User: The target is an ESAT-6-like protein from Mycobacteriaceae: MAVFQNDLALLDSTAKKIDGKYQEFTAMQSQLRDRVAVGTSTWQGQARHAFDEAMARFDQEMGDIQKVLIGIHDTMESNKRRIQEMDESQTF

The starting minibinder is: MSERDRAGRDWRRAIRELLRSLDTDELVELIRKIVEALRRPTARPGPGGGPEEDARRARVLRQAERAYEKARSVQRRKDELIRRLER

Co-folded model of the target and the binder:
């Protein structure tokens, strides 16, 4: 129990830090898109193409991470609620 | 040096600076901590233990491991983007 409770506290605090990091990443993605739009007249050919492809994959992978982290957080919150309901039913 | 060439270099430098400010190493480390915490054996006296909790914990562990691999991929993608902007 104590080890599991410490794990949940660690997971919760770490998940909050990841949420903050993801918000930073999302803001950076927006700035990148804006700067790419400004720079398209100065980039041509294969280098521009390669950058666009890598940027699209970067966006996709960031979205995938966010979805997984949201799922982990929801699962942890559901586990905490279930444990709390068990404790309440046992005491009253 | 033409105005387009200078604008191109300035734009690339600005994006490289943005990418460098993104601490993908910290992201990978944070997710690694989740994976390691979930891999630790647990003592299970009282409520919150049992086979159902073990199954849920195992499922969350697999999700965290997938997130870890994706975070490492993002780290590699950042490095690739920086390299492409150095030309």
């Amino acid at each position: 129990m104590a080890v599991f409770q410490n794990d949940l506290a660690l997971l919760d605090s770490t998940a909050k830090k990841i949420d903050g990091k993801y918000q930073e990443f999302t803001a950076m993605q927006s700035q990148l898109r804006d700067r790419v739009a400004v720079g398209t007249s100065t980039w041509q050919g294969q280098a521009r193409h390669a950058f666009d492809e890598a940027m699209a994959r970067f966006d996709q992978e960031m979205g995938d991470i966010q979805k997984v982290l949201i799922g982990i957080h929801d699962t942890m919150e559901s586990n905490k609620r279930r444990i709390q309901e068990m404790d309440e039913s046992q005491t009253f | 040096m033409s105005e387009r060439d200078r604008a191109g270099r300035d734009w690339r430098r600005a994006i490289r600076e943005l990418l460098r400010s993104l601490d993908t190493d910290e992201l990978v480390e944070l997710i690694r901590k989740i994976v390691e915490a979930l891999r630790r054996p647990t003592a299970r006296p009282g409520p919150g233990g049992g086979p159902e909790e073990d199954a849920r914990r195992a499922r969350v562990l697999r999700q965290a491991e997938r997130a870890y691999e994706k975070a490492r991929s993002v780290q590699r993608r950042k490095d690739e983007l920086i390299r492409r902007l150095e030309r």

Where do they meet?

Advisor: Along the target's helices, on a largely hydrophobic strip that includes Phe25, Phe51, Phe58, Ile65 and Ile72, with the loop residue Trp43 at one end and charged residues along the edges. All three binder helices contribute. The structures and binding changes here are computational predictions, not measurements. Substitutions are always in the binder, and each mutant is compared with its parent, the best design so far.

User: What does Ala7→Trp + Asp23→Ala + Leu85→Tyr do?

Advisor: Ala7 and Asp23 only graze the target's Thr42 and Lys21, respectively, while Leu85 rests against its Trp43 and Phe51. The combination is predicted to impair binding severely. The mutant cannot be placed reliably on the target, so its contacts are unknown. The larger aromatic side chains may crowd the interface, but no substitution can be singled out.

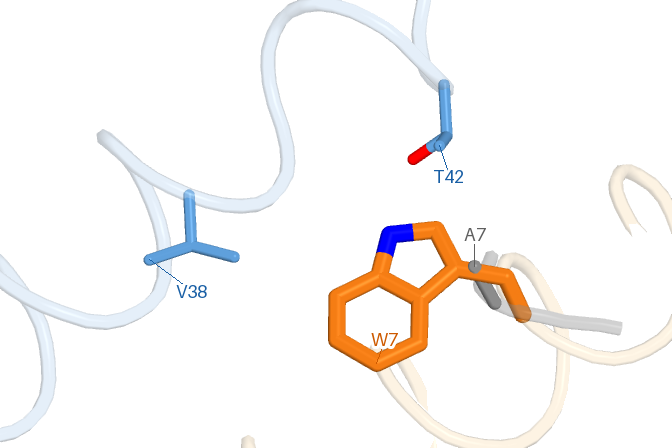
Ala7→Trp overlaid on the parent's pose near Val38 and Thr42, with the old side chain gray, the new one orange and target residues blue. These views use one predicted model apiece and draw its polar contacts as dashes; a bond that most other predictions lack is treated as absent in the text.

User: And Ile31→Val, in the second helix?

Advisor: Ile31 lightly brushes the target's Ile18 and Ile65. Shortening it leaves predicted binding essentially unchanged. Valine keeps the faint contact with Ile18, and the missing methyl group probably contributed little. The starting design remains the parent.

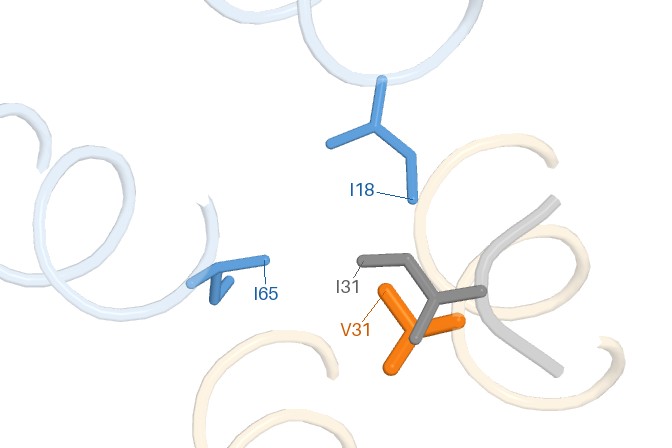
Ile31→Val beside the target's Ile18 and Ile65.

User: Gln63 lies against the target's Ile72. What about Gln63→Leu?

Advisor: No real change in binding is predicted. Leucine covers the target's Val68, Gly71 and Ile72, but the binder's Trp11 loses contact with the target's Arg35 and Val36, which may offset any gain.

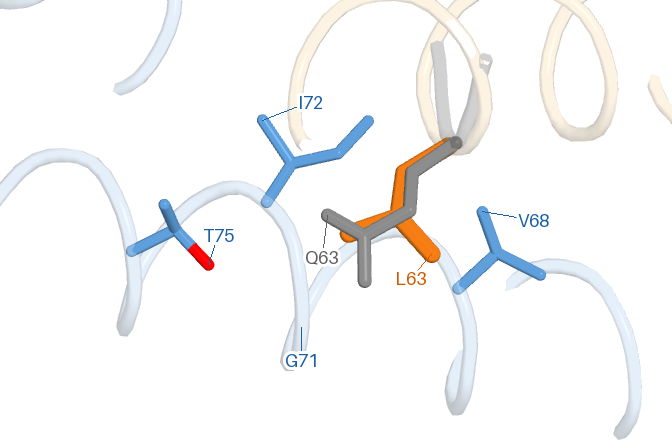
Gln63→Leu with target residues Val68, Gly71, Ile72 and Thr75.

User: How does Leu27→Met fare?

Advisor: Leu27, in the second helix, leans on the target's Ile18. The mutant is expected to bind about as well as the parent. Methionine meets the target's Lys21, Phe25 and Ile65 instead, apparently trading one hydrophobic fit for another.

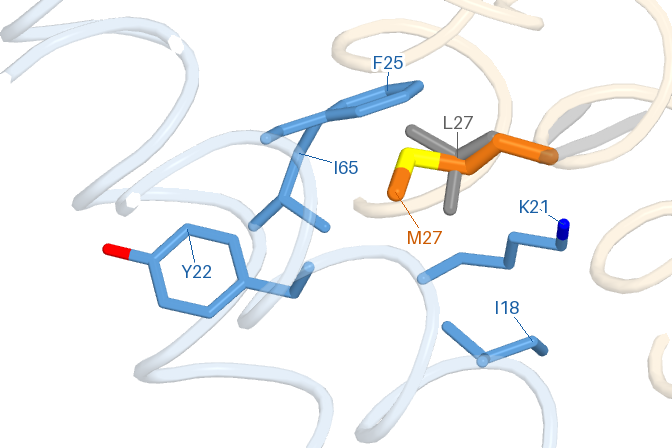
Leu27→Met among the target's Ile18, Lys21, Tyr22, Phe25 and Ile65.

User: What happens with Glu53→Pro?

Advisor: Glu53, early in the third helix, has only glancing contact with the target's Phe4, Asn79 and Arg82. Predicted binding holds steady. Proline makes no consistent target contact. It often disrupts helices, but is easier to accommodate near their beginnings, which may apply here.

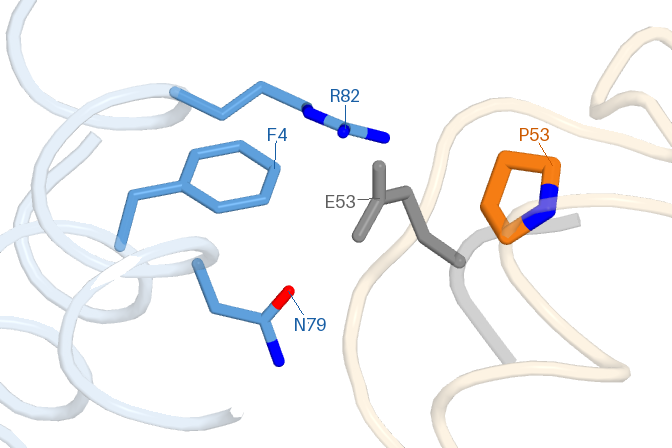
Glu53→Pro near the target's Phe4, Asn79 and Arg82.

User: And Arg84→Met, near the end of that helix?

Advisor: Arg84 just reaches the target's Ala50. This substitution is predicted to improve binding. Methionine settles onto the target's Ala50, Phe51 and Ala54, a nonpolar patch that probably suits a flexible, uncharged chain better than a charged one. This mutant becomes the parent.

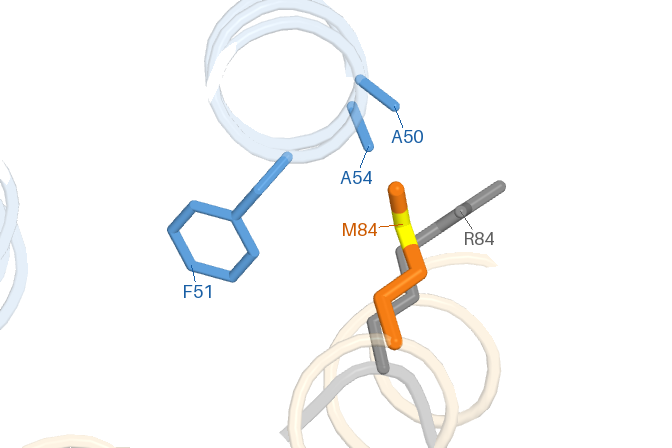
Arg84→Met at the target's Ala50, Phe51 and Ala54.

User: What about Ile15→Val, in the first helix?

Advisor: Ile15 sits against the target's Leu32, Arg35 and Val36. The prediction shows little difference in binding. Valine gives up Leu32 but keeps the other contacts, suggesting that a smaller side chain with the same branching near the backbone is sufficient.

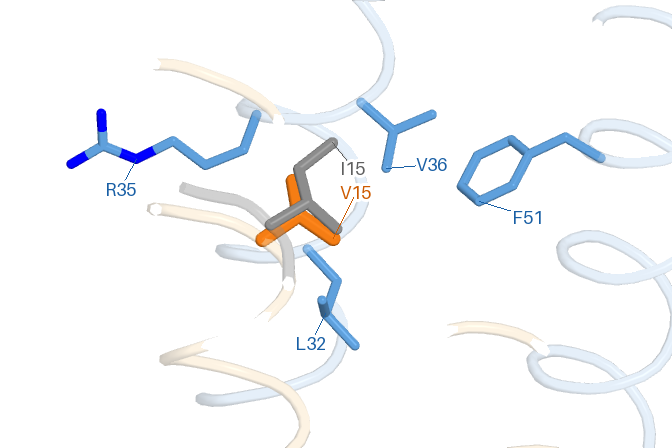
Ile15→Val with the target's Leu32, Arg35, Val36 and Phe51.

User: In this parent, Leu27 contacts the target's Lys21 and Phe25. What does Leu27→Ile do?

Advisor: It is predicted to be neutral for binding. Isoleucine keeps the target's Lys21 and exchanges Phe25 for Met62. Together with the methionine result, this suggests that the position accepts several hydrophobic shapes.

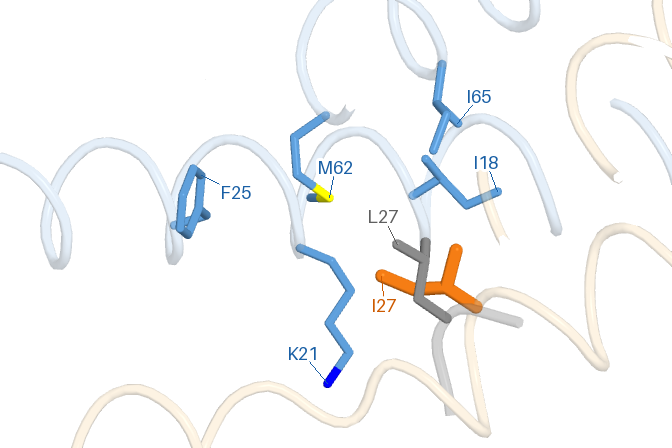
Leu27→Ile amid the target's Ile18, Lys21, Phe25, Met62 and Ile65.

User: How about Ala67→Gln?

Advisor: Ala67, midway along the third helix, faces the target's Val68. Glutamine is predicted to impair binding. It still touches Val68, but the binder's Ile34 and Leu38 lose the target's Leu11. A longer, polar side chain may fit poorly on this hydrophobic surface and nudge the helices apart. Ala67 stays.

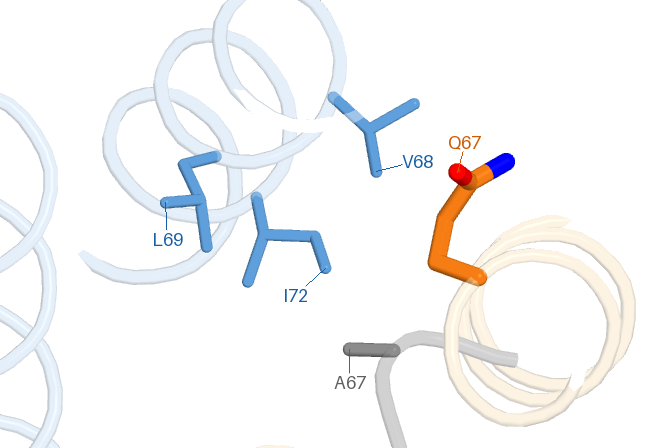
Ala67→Gln facing the target's Val68, Leu69 and Ile72.

User: And Ala71→His, one turn further along?

Advisor: Ala71 skims the target's Ile65. Histidine here is predicted to improve binding, though it too only skims Ile65, so its own contacts do not explain the gain. The effect may be indirect: the binder's Leu19 and Leu22 now reach the target's Phe58 and Met62, respectively, although contacts with its Leu11 are lost. His71 joins Met84 in the parent.

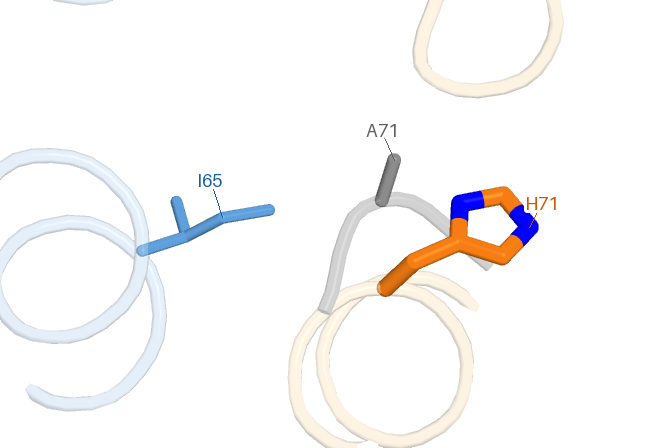
Ala71→His next to the target's Ile65.

User: What does Asp23→Leu do?

Advisor: Asp23, in the loop after the first helix, forms a salt bridge and a backbone hydrogen bond with the target's Lys21. Predicted binding stays about level. Leucine loses these interactions and only grazes the target's Phe25, so the link seems dispensable, as exposed salt bridges often are.

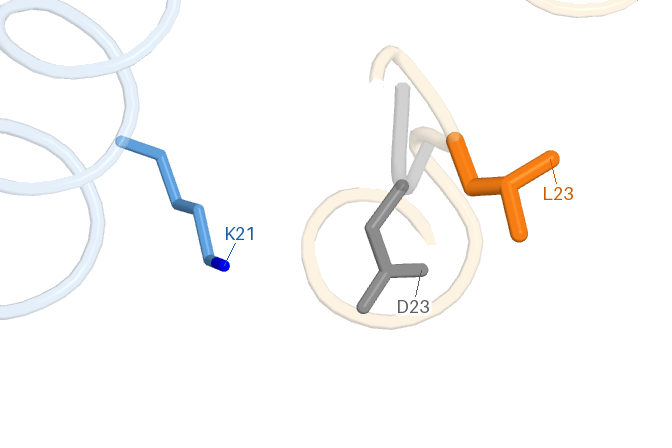
Asp23→Leu near the target's Lys21.

User: Leu18 rests on the target's Gln31 and Leu32. What about Leu18→Asp?

Advisor: Binding is predicted to remain much the same. Aspartate hydrogen-bonds to the target's Gln31, forms a salt bridge with its Arg35 and still touches Leu32. These polar interactions may just repay the cost of removing a hydrophobic side chain. The parent keeps Leu18.

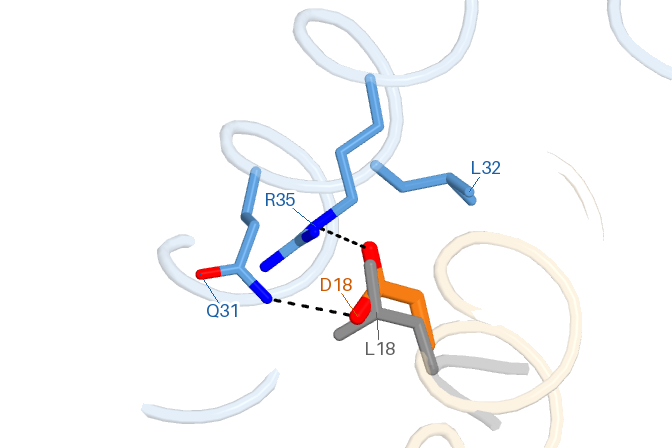
Leu18→Asp with the target's Gln31, Leu32 and Arg35.

User: How does Ala37→Arg + His71→Lys + Met84→Leu fare?

Advisor: Ala37 and His71 make light contact with the target's Leu10 and Ile65, respectively, and Met84 covers its Ala50, Phe51 and Ala54. Together, the substitutions are predicted to impair binding. Arg37 gains a salt bridge to the target's Asp7 and Lys71 stays marginal, while Leu84 no longer reaches the target's Ala54. Replacing two previously favorable residues is a plausible cause, but the effects cannot be separated. None is kept.

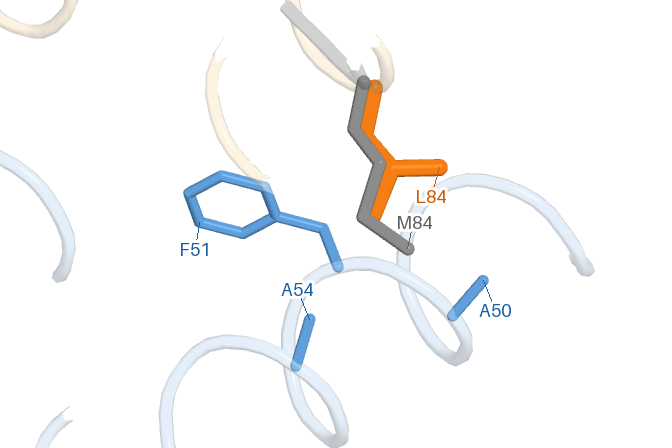
Met84→Leu at the target's Ala50, Phe51 and Ala54.

User: And Asp23→Ala + Arg56→Lys + Gln63→Ala?

Advisor: Asp23 pairs with the target's Lys21. Arg56 hydrogen-bonds to the target's Asn79 and lies along its Arg82 despite their like charges, and Gln63 covers its Gly71 and Ile72. This set is predicted to impair binding and is dropped. Ala23 has no stable target contact, and Lys56 and Ala63 retain only faint ones. Since losing the Lys21 link was tolerated before, the thinner contact along the third helix is the likelier cause, though that is not isolated.

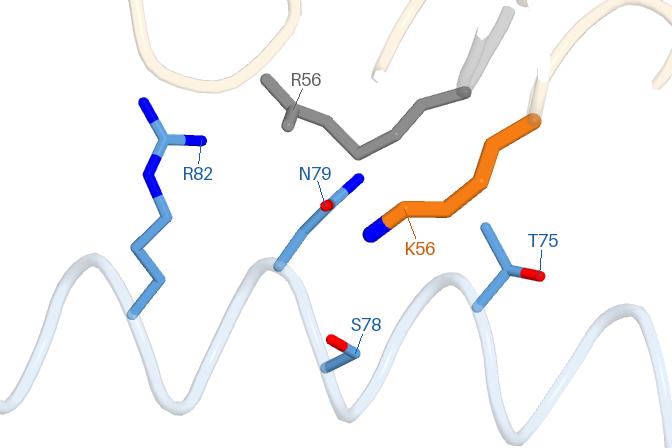
Arg56→Lys near the target's Thr75, Ser78, Asn79 and Arg82.

User: Ser73 hydrogen-bonds to the target's Glu61. What does Ser73→Arg do?

Advisor: It makes no appreciable difference to predicted binding. Arginine lies against Glu61 but forms neither the hydrogen bond nor a salt bridge. Placing opposite charges close together does not seem to be enough.

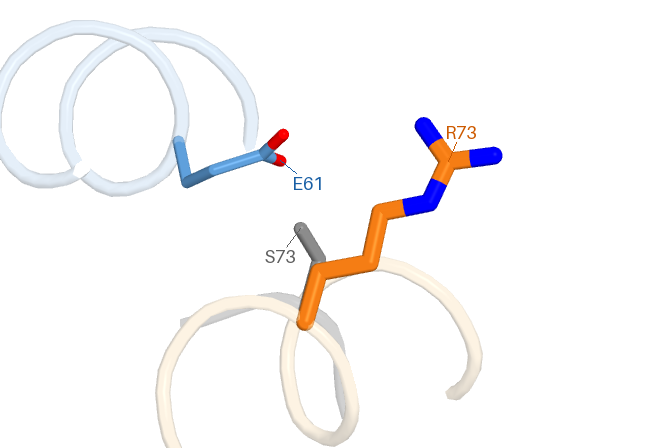
Ser73→Arg beside the target's Glu61.

User: What about Leu18→Asp + Leu22→Ile + Thr24→Val?

Advisor: Leu18 contacts the target's Gln31 and Leu32, Leu22 nestles among its Phe25, Met28, Phe58 and Met62, and Thr24 brushes its Phe25. The combination is predicted to improve binding. Asp18 again bonds to the target's Gln31 and Arg35, Ile22 keeps leucine's partners, and Val24 lightly touches the target's Met62 and Ile65. The binder's Ile31 and Ile34 also gain the target's Leu69 and Ile72, respectively, suggesting a better-seated second helix. Asp18 alone was neutral, so the gain probably needs at least one of the other substitutions. All three enter the parent.

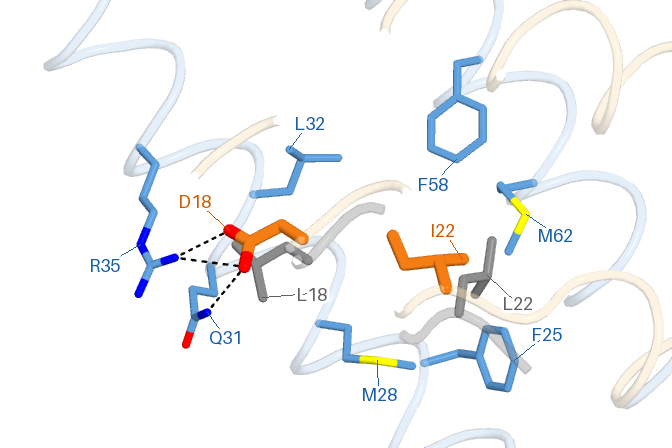
Leu22→Ile and Leu18→Asp with the target's Phe25, Met28, Gln31, Leu32, Arg35, Phe58 and Met62.

User: How about Arg77→Gln?

Advisor: Arg77, in the third helix, forms a salt bridge with the target's Glu61 and lies along its Phe58 and like-charged Arg57. Glutamine is predicted to impair binding. It keeps the contacts with Arg57 and Phe58 and hydrogen-bonds to the latter's backbone, but the salt bridge is gone. That pairing apparently outweighs any repulsion, so Arg77 stays.

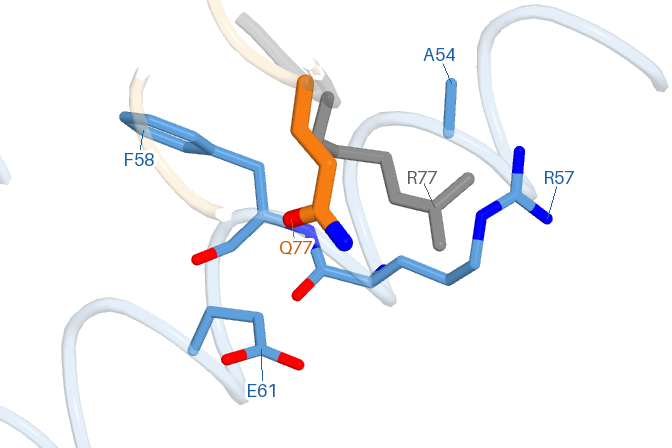
Arg77→Gln with the target's Ala54, Arg57, Phe58 and Glu61.

User: And Ile15→Leu?

Advisor: Here Ile15 rests on the target's Arg35 and Val36. The swap is predicted to impair binding greatly. Leucine keeps those partners and adds the target's Phe51, while the binder's Ile34 loses the target's Ile72. These changes hardly explain so large an effect. Since valine was tolerated in an earlier parent, branching next to the backbone may matter here.

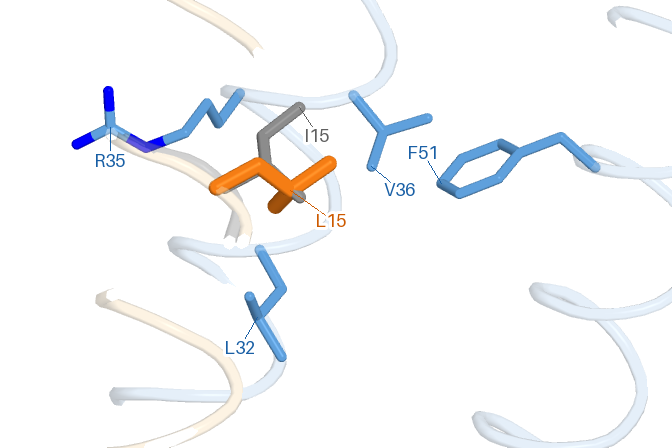
Ile15→Leu among the target's Leu32, Arg35, Val36 and Phe51.

User: Which design comes out best overall?

Advisor: The one carrying Leu18→Asp + Leu22→Ile + Thr24→Val + Ala71→His + Arg84→Met. It is predicted to bind far better than the starting design, with a confidently modelled interface.

Its sequence is: MSERDRAGRDWRRAIREDLRSIDVDELVELIRKIVEALRRPTARPGPGGGPEEDARRARVLRQAERAYEKHRSVQRRKDELIRMLER

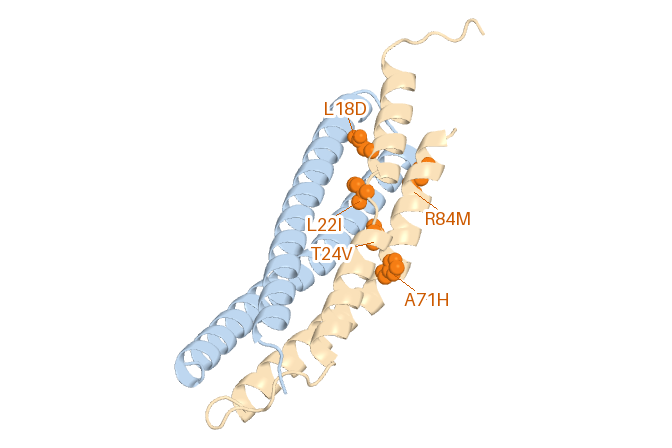
The final complex, with the target pale blue, the binder pale orange and side chains that differ from the start as orange spheres.

User: What does this target want from a binder?

Advisor: The predictions favor continuous hydrophobic cover. At one end, the binder's Trp11 and Leu85 meet the target's Trp43, while Leu81 and Met84 cover its Phe51 and Ala54. In the middle, the binder's Leu19, Ile22 and Val74 surround the target's Phe58. Further along, its Ile31, Ile34 and Val60 gather around the target's Ile72. Several of these positions were never varied, so their importance is inferred from structure.

Within the binder, the predictions favor isoleucine or valine at 15, a hydrophobic residue at 27, small alanine at 67, histidine at 71 and methionine at 84. At the edges, they favor Arg77 paired with the target's Glu61, and probably Arg56 against its Asn79. Asp18 suits the target's Gln31 and Arg35, but brings a predicted gain only alongside Ile22 and Val24.

They disfavor leucine at binder position 15, glutamine at 67 or 77 and, less certainly, shortening the side chains at 56 and 63 together or adding bulky aromatics at 7 and 85. Extra contacts alone do not ensure better predicted binding, because side-chain shape appears to matter as well.